The target is a DUF1737 domain-containing protein from a Planctomycetaceae bacterium.

Target sequence: MAETPKRVHRKVILPRYTPLVGTTPFTSSPLDVRAFAQVLLTGWKGAGIGATPADLEFVVQQSPDLEVWLDGTPFSPASANAEVTRTESLSYAWMRLKATVSGADPAITAWMTGEFVLRDDGDGAGAPPPAGAP

Starting minibinder sequence: DDDDDDDDDDEEEEEYFRKNNKKAFPALFPALFKIIKRQLRAAKKTGSPDEIKEAKKEIKKQVTEFFESIRDYLAEEAEEYMKQVIEVIDDDQ

Predicted structure:
Amino acid sequence: MAETPKRVHRKVILPRYTPLVGTTPFTSSPLDVRAFAQVLLTGWKGAGIGATPADLEFVVQQSPDLEVWLDGTPFSPASANAEVTRTESLSYAWMRLKATVSGADPAITAWMTGEFVLRDDGDGAGAPPPAGAP
Amino acid sequence: DDDDDDDDDDEEEEEYFRKNNKKAFPALFPALFKIIKRQLRAAKKTGSPDEIKEAKKEIKKQVTEFFESIRDYLAEEAEEYMKQVIEVIDDDQ
């Protein structure tokens, strides 16, 4: 009979059926991730409009202060109507998704969810303290 | 109960984005028509008549698959929007 907090929190980062049109990068609203050590992301892309290849690139961006954003390694599903997973270490107070569609006049649909893993009390060894944390 | 709270947050955010995307979809369709017309122009620059026909078939297939991916969200609206885009392709000279 244990009353332990849940260690994994699921969040929607990009809702299902999100249309992305053109090549202007989309950025999601920032999430406060100070409580979390890592996230397991599941991203999906649908069939694209555009000559091969209308393609979709995901980048997790992290920030200590909502002003300076640092790019992670890009990733993408290998084919249309497919998922990709990625584990991202969370080293800063904030994260957001940057999604970029490439191609000649492209459009595509996408979604992404994340399973956020709570930080153990000692996990700060590889992460800076969040700015302004009480 | 905590796992249920996470699932409830997930569903609530999807519903919020679904509502906001529905309001944005009329603005989406001018952008879609624009990119479709540019793709048709690009195919006509380089293609023989047979190659242009094949490009139009491929673009229509891609449009169909694109709208299928949002059909559950938009239902009847997705069908109507898809028909309008297909008409642009079919009416292209």
């Amino acid at each position: 009979m244990a009353e332990t907090p849940k260690r994994v929190h699921r969040k929607v980062i990009l809702p299902r059926y999100t249309p992305l049109v053109g090549t202007t990068p989309f950025t999601s609203s920032p999430l406060d991730v100070r409580a979390f050590a890592q996230v397991l992301l599941t991203g999906w892309k649908g069939a694209g409009i555009g000559a091969t290849p209308a393609d979709l690139e995901f980048v997790v961006q992290q920030s200590p202060d909502l002003e300076v954003w640092l790019d992670g390694t890009p990733f993408s599903p290998a084919s249309a109507n497919a998922e990709v997973t990625r584990t991202e270490s969370l080293s800063y107070a904030w994260m957001r998704l940057k999604a970029t569609v490439s191609g000649a006049d492209p459009a595509i649909t996408a979604w992404m969810t994340g399973e956020f893993v709570l930080r153990d009390d000692g996990d700060g060894a590889g992460a800076p303290p969040p700015a302004g944390a009480p | 109960d905590d796992d249920d709270d996470d699932d409830d947050d997930d569903e609530e955010e999807e519903e919020y984005f679904r509502k906001n995307n529905k309001k944005a979809f009329p603005a989406l369709f001018p952008a879609l028509f624009k990119i479709i017309k540019r793709q048709l122009r690009a195919a006509k620059k380089t293609g023989s008549p047979d190659e242009i026909k094949e490009a139009k078939k491929e673009i229509k297939k891609q449009v169909t698959e694109f709208f299928e991916s949002i059909r559950d969200y938009l239902a009847e609206e997705a069908e109507e929007y898809m028909k309008q885009v297909i008409e642009v392709i079919d009416d292209d000279q």

All structures and effects of sequence changes described here are inferred from computational predictions, not measured.

The first variant, D10W/I35N, alters two residues in the binder's first helix: Asp10, which forms a salt bridge with target Arg10, and Ile35, which rests against target Asp105. Together these replacements are predicted to disfavor binding, and the starting design remains the parent. No reliable pose emerges. Loss of the charge pair, of the nonpolar contact, or of both could be responsible.

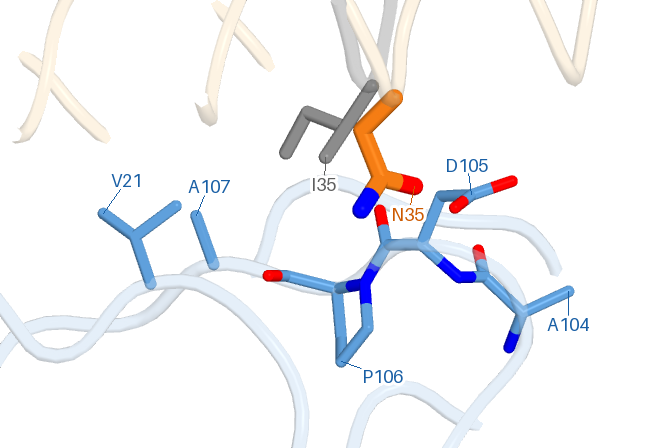
I35N laid onto the parent's pose near target Val21 and Ala104 to Ala107, with the old side chain gray, the new one orange and target residues blue. In every panel, a dashed line is a polar contact in that particular model; some don't hold up in repeat predictions, and the text doesn't count them.

F66W enlarges a second-helix ring that lies against target Ile49, Ala107, Ile108 and Thr109. Set against the parent, this variant is a weaker predicted binder. It cannot be placed with confidence, but the indole may be too bulky for this largely nonpolar patch.

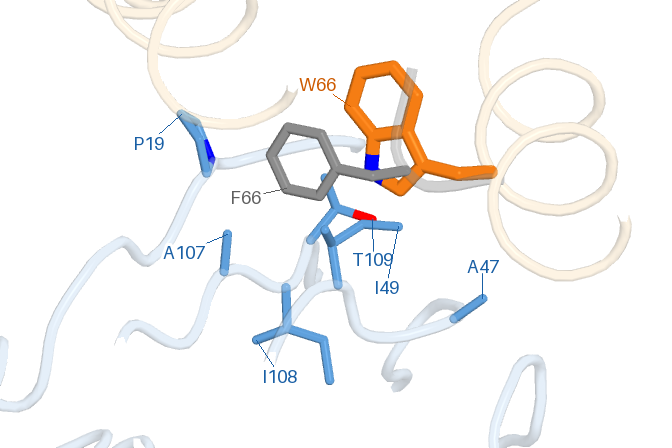
F66W among target Pro19, Ala47, Ile49 and Ala107 to Thr109.

F25K/F66W combines that tryptophan with a replacement of first-helix Phe25, which touches target Pro19. With both, the binder is expected to hold the target less firmly. The pose is again uncertain, and because F66W is unfavorable alone, the lysine's effect is unresolved.

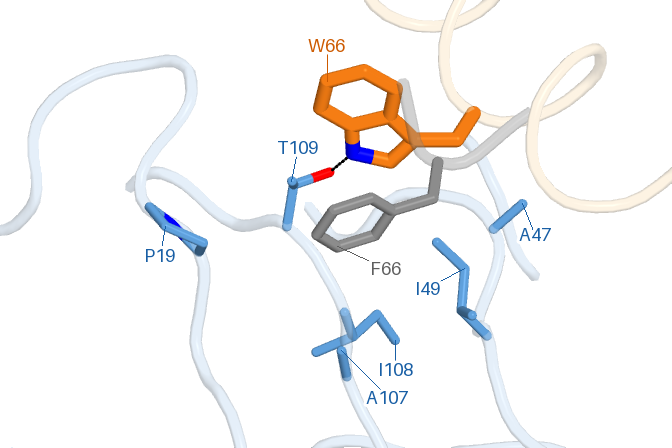
F66W in the double variant, with target Ile49 and Ala107 to Thr109.

D3P/D6P falls in the binder's N-terminal loop, where Asp3 grazes target Lys6 and Asp6 has no stable partner. The pair leaves predicted affinity essentially unchanged and is not kept. Neither proline makes a lasting contact, suggesting that these positions contribute little.

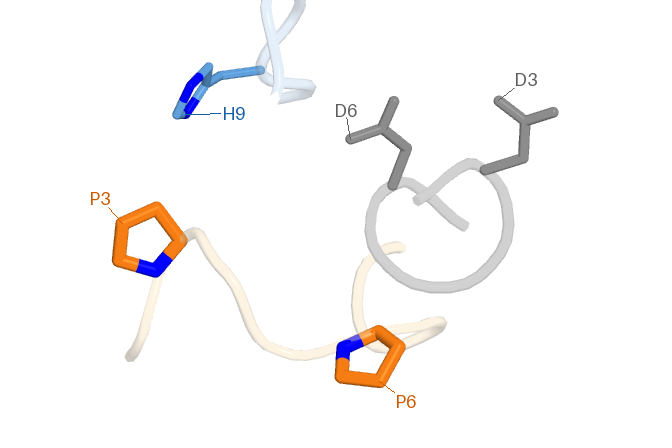
D3P/D6P near target His9, with the parent laid onto the new pose.

I36L changes a first-helix residue that only brushes target Ile49. This replacement at the edge of the binding region is predicted to disfavor binding. No dependable pose results, and so slight an original contact does not explain the loss.

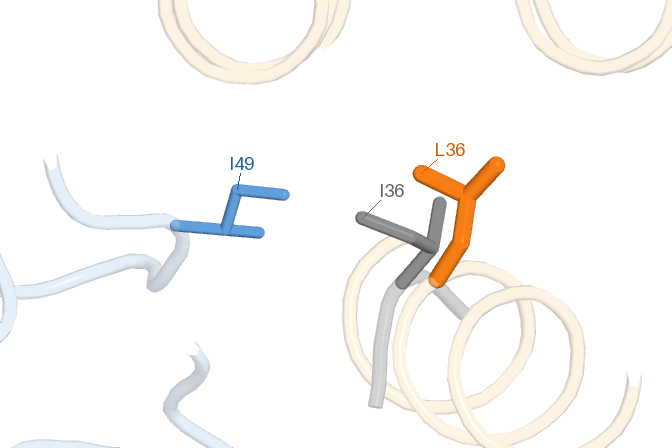
I36L beside target Ile49.

F17D puts a carboxylate in place of a first-helix ring that contacts target Pro15. The variant is modelled as a stronger binder than the parent and replaces it. Binder Asp17 lies against target Arg16, while binder Ser69 loses its hydrogen bond to target Thr109. An acidic side chain plausibly suits the neighborhood of the arginine, although no salt bridge is evident in this model.

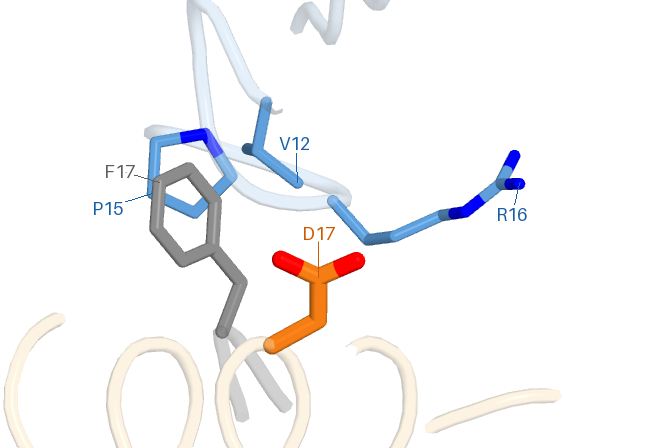
F17D near target Val12, Pro15 and Arg16, with the parent laid onto the new pose.

S69P replaces a second-helix serine that touches target Trp44 and Gly46 and hydrogen bonds to the backbone of target Ala47. With S69P, the binder is predicted to hold the target more firmly, and the replacement is carried forward. Pro69 sits against target Tyr17 and Trp44. Binder Leu28 also reaches target Val21, while binder Ile70 leaves target Thr109. Proline rings often pack well against aromatic side chains, which may outweigh the lost hydrogen bond.

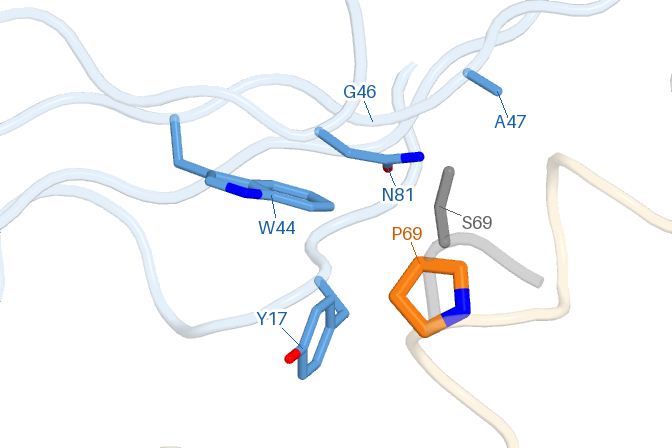
S69P with target Tyr17, Trp44, Gly46 and Ala47.

L28F/Q62A involves both helices. Binder Leu28 contacts target Pro19 and Val21, and binder Gln62 lies on target Ile49 while hydrogen bonding to the backbone of target Gly50. The combination leaves computed affinity about the same and is not adopted. Phe28 adds target Ala107 to the leucine's contacts, whereas Ala62 only skims target Gly48 and Ile49. Binder Phe25 gains contact with target Pro19, and binder Ile35 loses target Ala107. Gains and losses may cancel.

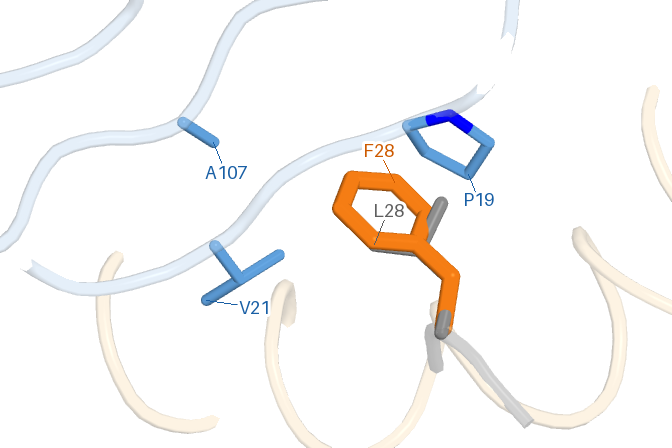
L28F with target Pro19, Val21 and Ala107.

E13D/F66V shortens first-helix Glu13, which pairs with target Arg10 and touches target Val12, and removes the Phe66 ring from its patch around target Ile49. These interface replacements are predicted to disfavor binding. The pose shifts, and binder Leu28 loses target Val21. Asp13 keeps only the salt bridge, while Val66 touches target Ala47 and Ile49 but no longer reaches Ala107 to Thr109. Valine is probably too small to span the patch, though Asp13 may contribute.

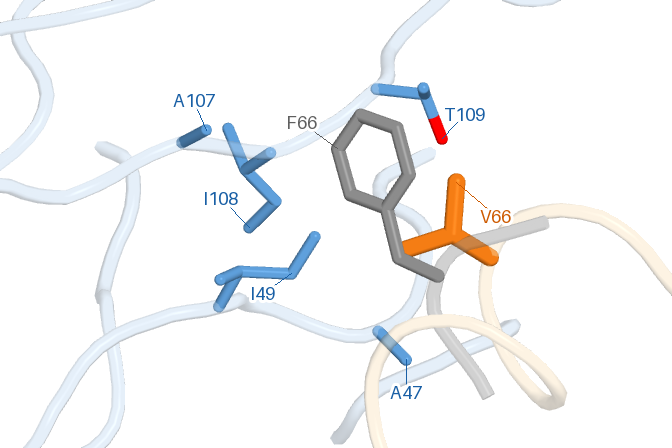
F66V with target Ala47, Ile49 and Ala107 to Thr109.

Q62L/F66Q replaces two second-helix residues that both lean on target Ile49. Compared with the parent, it is a far weaker predicted binder. No pose can be trusted. Leucine cannot supply the side-chain hydrogen bond to target Gly50, and glutamine puts a polar amide where the ring sat, so both may mismatch their surroundings.

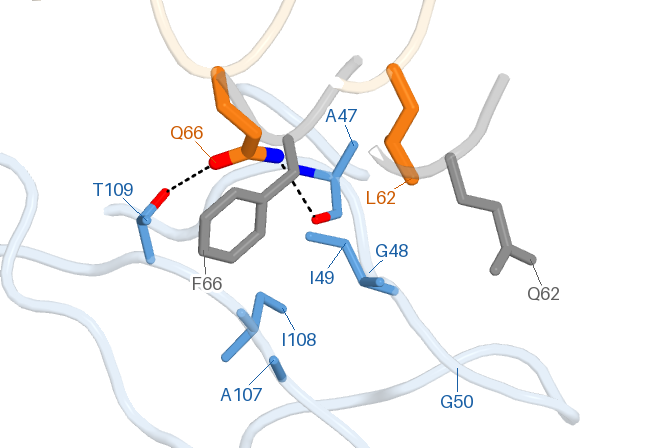
Q62L/F66Q with target Ala47 to Gly50 and Ala107 to Thr109.

D3P alone alters a loop residue with no stable target contact in the current parent. With it, the binder is expected to hold the target about as firmly, and the parent stands. The proline likewise finds no partner, which probably explains the indifference.

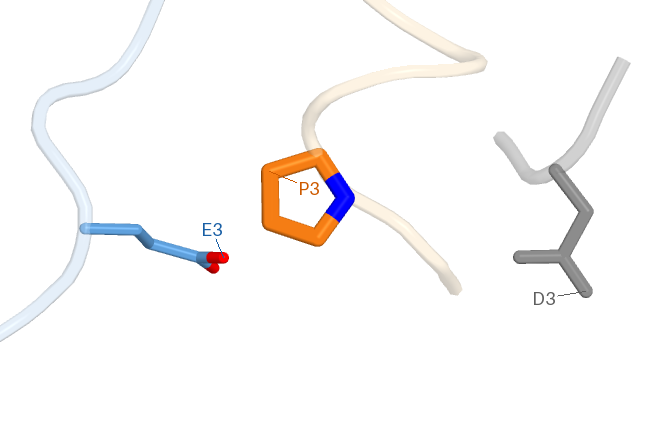
D3P and target Glu3, with the parent laid onto the new pose.

D6F/L28N changes the binder's unengaged loop residue Asp6 together with Leu28, which touches target Pro19 and Val21. The pair raises predicted affinity, and this variant becomes the parent. Phe6 makes no lasting contact, and Asn28 retains only target Pro19. Elsewhere, binder Asp17 forms a salt bridge with target Arg16, and binder Phe25 settles against target Pro19. The benefit may therefore be indirect, and it cannot be assigned to either replacement.

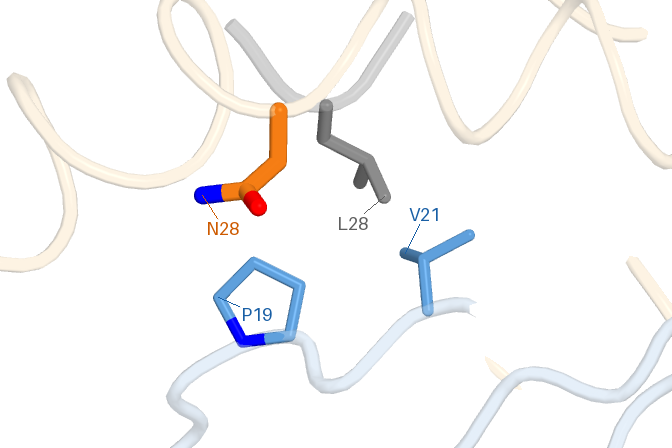
L28N with target Pro19 and Val21.

P69I exchanges the binder proline lying against target Tyr17 and Trp44 for a branched side chain. This replacement within the binding region is predicted to disfavor binding. Ile69 touches the same aromatic residues, so the contacts do not explain the difference. Proline's compact ring or its effect on the local backbone may provide a fit that serine and isoleucine lack.

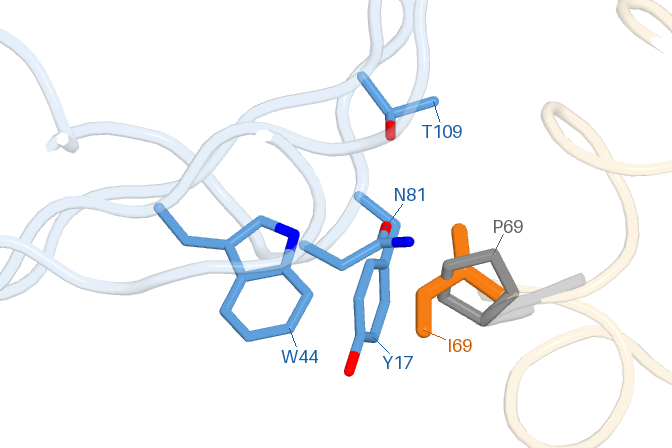
P69I with target Tyr17, Trp44, Asn81 and Thr109.

E13D, now alone, shortens the binder glutamate that pairs with target Arg10 and touches target Val12 and Thr113. The variant is modelled as roughly equivalent to the parent and is not retained. Asp13 preserves the salt bridge and the Val12 contact but loses Thr113. This tolerance suggests that Val66 was the main liability in E13D/F66V, although the parent has since changed.

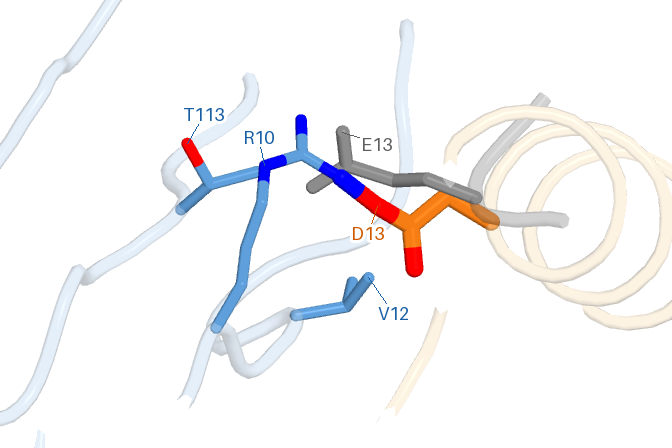
E13D with target Arg10, Val12 and Thr113.

A31K/Q39E adds charges to the first helix, where Ala31 touches target Val21 and Gln39 lies against target Asp105, hydrogen bonding to its backbone. With these replacements, the binder is predicted to hold the target less firmly. Lys31 still contacts target Val21, but Glu39 brings a negative charge close to target Asp105 and loses the hydrogen bond. Repulsion is a likely cause, though a cost from the lysine cannot be excluded.

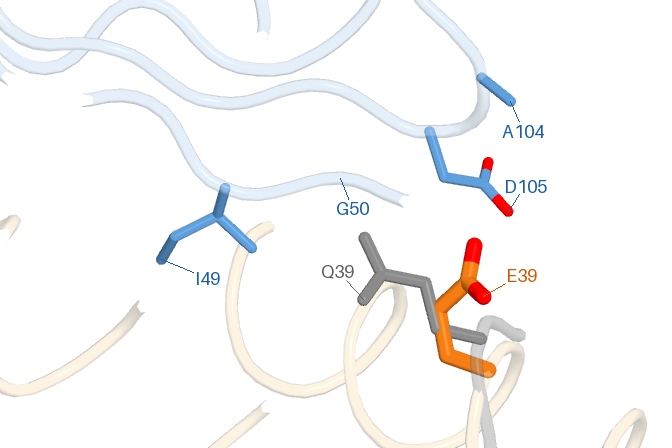
Q39E with target Ile49, Gly50, Ala104 and Asp105.

N21T/Q39L replaces the same glutamine along with first-helix Asn21, which hydrogen bonds to the backbone of target Arg16. The combination raises computed affinity and is carried forward. Thr21 keeps that bond and adds packing against target Arg16 and Tyr17, while Leu39 contacts target Gly50, Ala51 and Asp105. Binder Glu13 gains contact with target Lys11 and a hydrogen bond to the backbone of target Val12, and binder Asp17 takes over from binder Tyr16 against that valine. Binder Asp10 and Glu13 both lose their salt bridges to target Arg10. Broader packing appears to outweigh those losses, but the two replacements' shares are unknown.

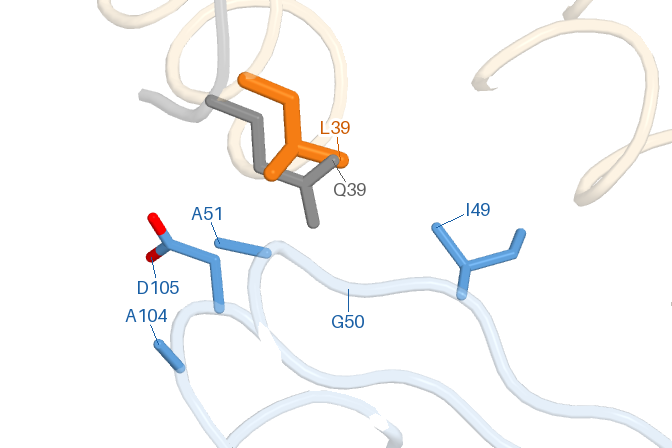
Q39L with target Ile49, Gly50, Ala51 and Asp105.

D5G/A24G introduces glycines at binder Asp5, a loop residue without a stable partner, and first-helix Ala24, which rests on target Pro19. Set against the parent, this variant is a much weaker predicted binder. Neither glycine maintains a target contact, although binder Asp17 gains one with target Pro15. Removing the alanine methyl probably costs both packing and helix stability.

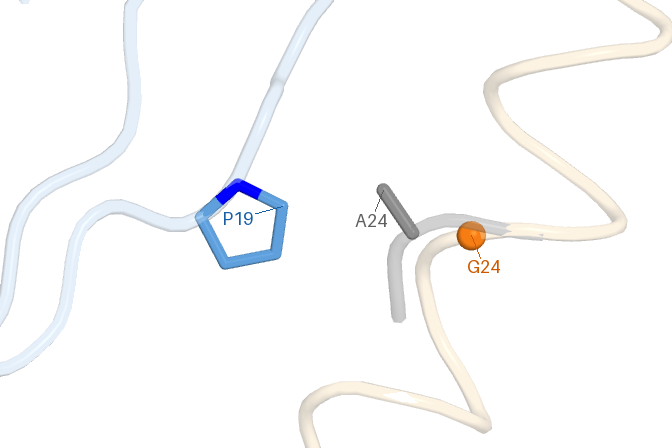
A24G in the D5G/A24G variant, beside target Pro19.

D4P/A24G again removes that methyl from target Pro19, this time with a proline at the binder's unengaged Asp4. With this pair, the binder is expected to hold the target less firmly. Gly24 scarcely reaches target Pro19, while binder Glu13 and Tyr16 gain contacts with target Arg10 and Val12, respectively. The shared A24G is the likely liability, though it is never tested alone, and the differing losses suggest that the loop replacements also matter.

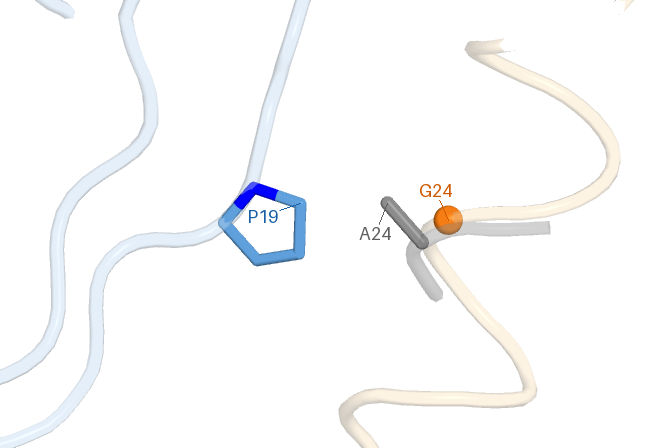
A24G in the D4P/A24G variant, beside target Pro19.

D7A removes a charge from the binder's loop at a position with no persistent target contact. It leaves predicted affinity about the same and is not kept. Ala7 is also unengaged. Binder Pro69 trades its backbone hydrogen bond to target Tyr17 for packing against that residue, apparently at little cost.

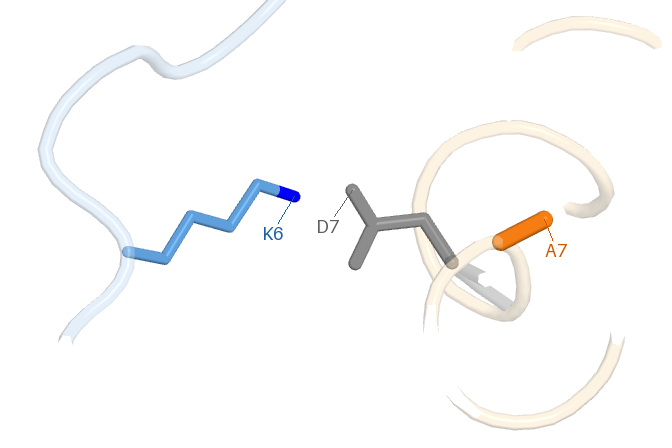
D7A and target Lys6.

The best design overall is D6F/F17D/N21T/L28N/Q39L/S69P. It has a confidently modelled interface and is predicted to bind far better than the starting design.

Final sequence: DDDDDFDDDDEEEEEYDRKNTKKAFPANFPALFKIIKRLLRAAKKTGSPDEIKEAKKEIKKQVTEFFEPIRDYLAEEAEEYMKQVIEVIDDDQ

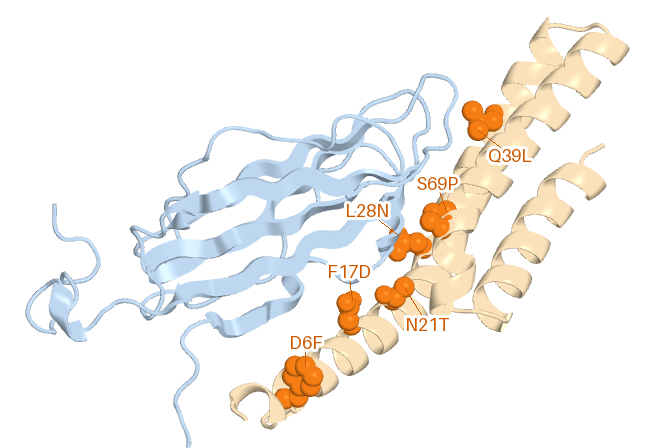
The final complex, with the target pale blue, the binder pale orange and side chains that differ from the start as orange spheres.

The predictions favor a binder whose two helices cover the target's Val12 to Val21 stretch and its surfaces around Trp44, Ile49 and Asp105 to Thr109. On the second helix, they prefer phenylalanine at position 66, spanning target Ile49 and Ala107 to Thr109, and proline at 69, beside target Tyr17 and Trp44. Binder Gln62 bonds to the backbone of target Gly50, and binder Ile70 and Tyr73 further cover target Tyr17.

On the first helix, they favor aspartate at 17 beside target Arg16 and, on the evidence of paired replacements, threonine at 21, alanine at 24 and asparagine at 28 along target Arg16 to Pro19, with nonpolar leucine at 39. Binder Ile35 and Arg38 supply packing and a complementary charge at target Asp105, while position 13 accepts either acidic residue.

The predictions argue against tryptophan at binder position 66, isoleucine at 69 and leucine at 36. Less directly, they also argue against a small or polar residue at 66, glycine at 24 and a negative charge at 39. The binder's loop positions 3 to 7 offer little direct contact, and salt bridges to target Arg10 appear dispensable when packing improves elsewhere.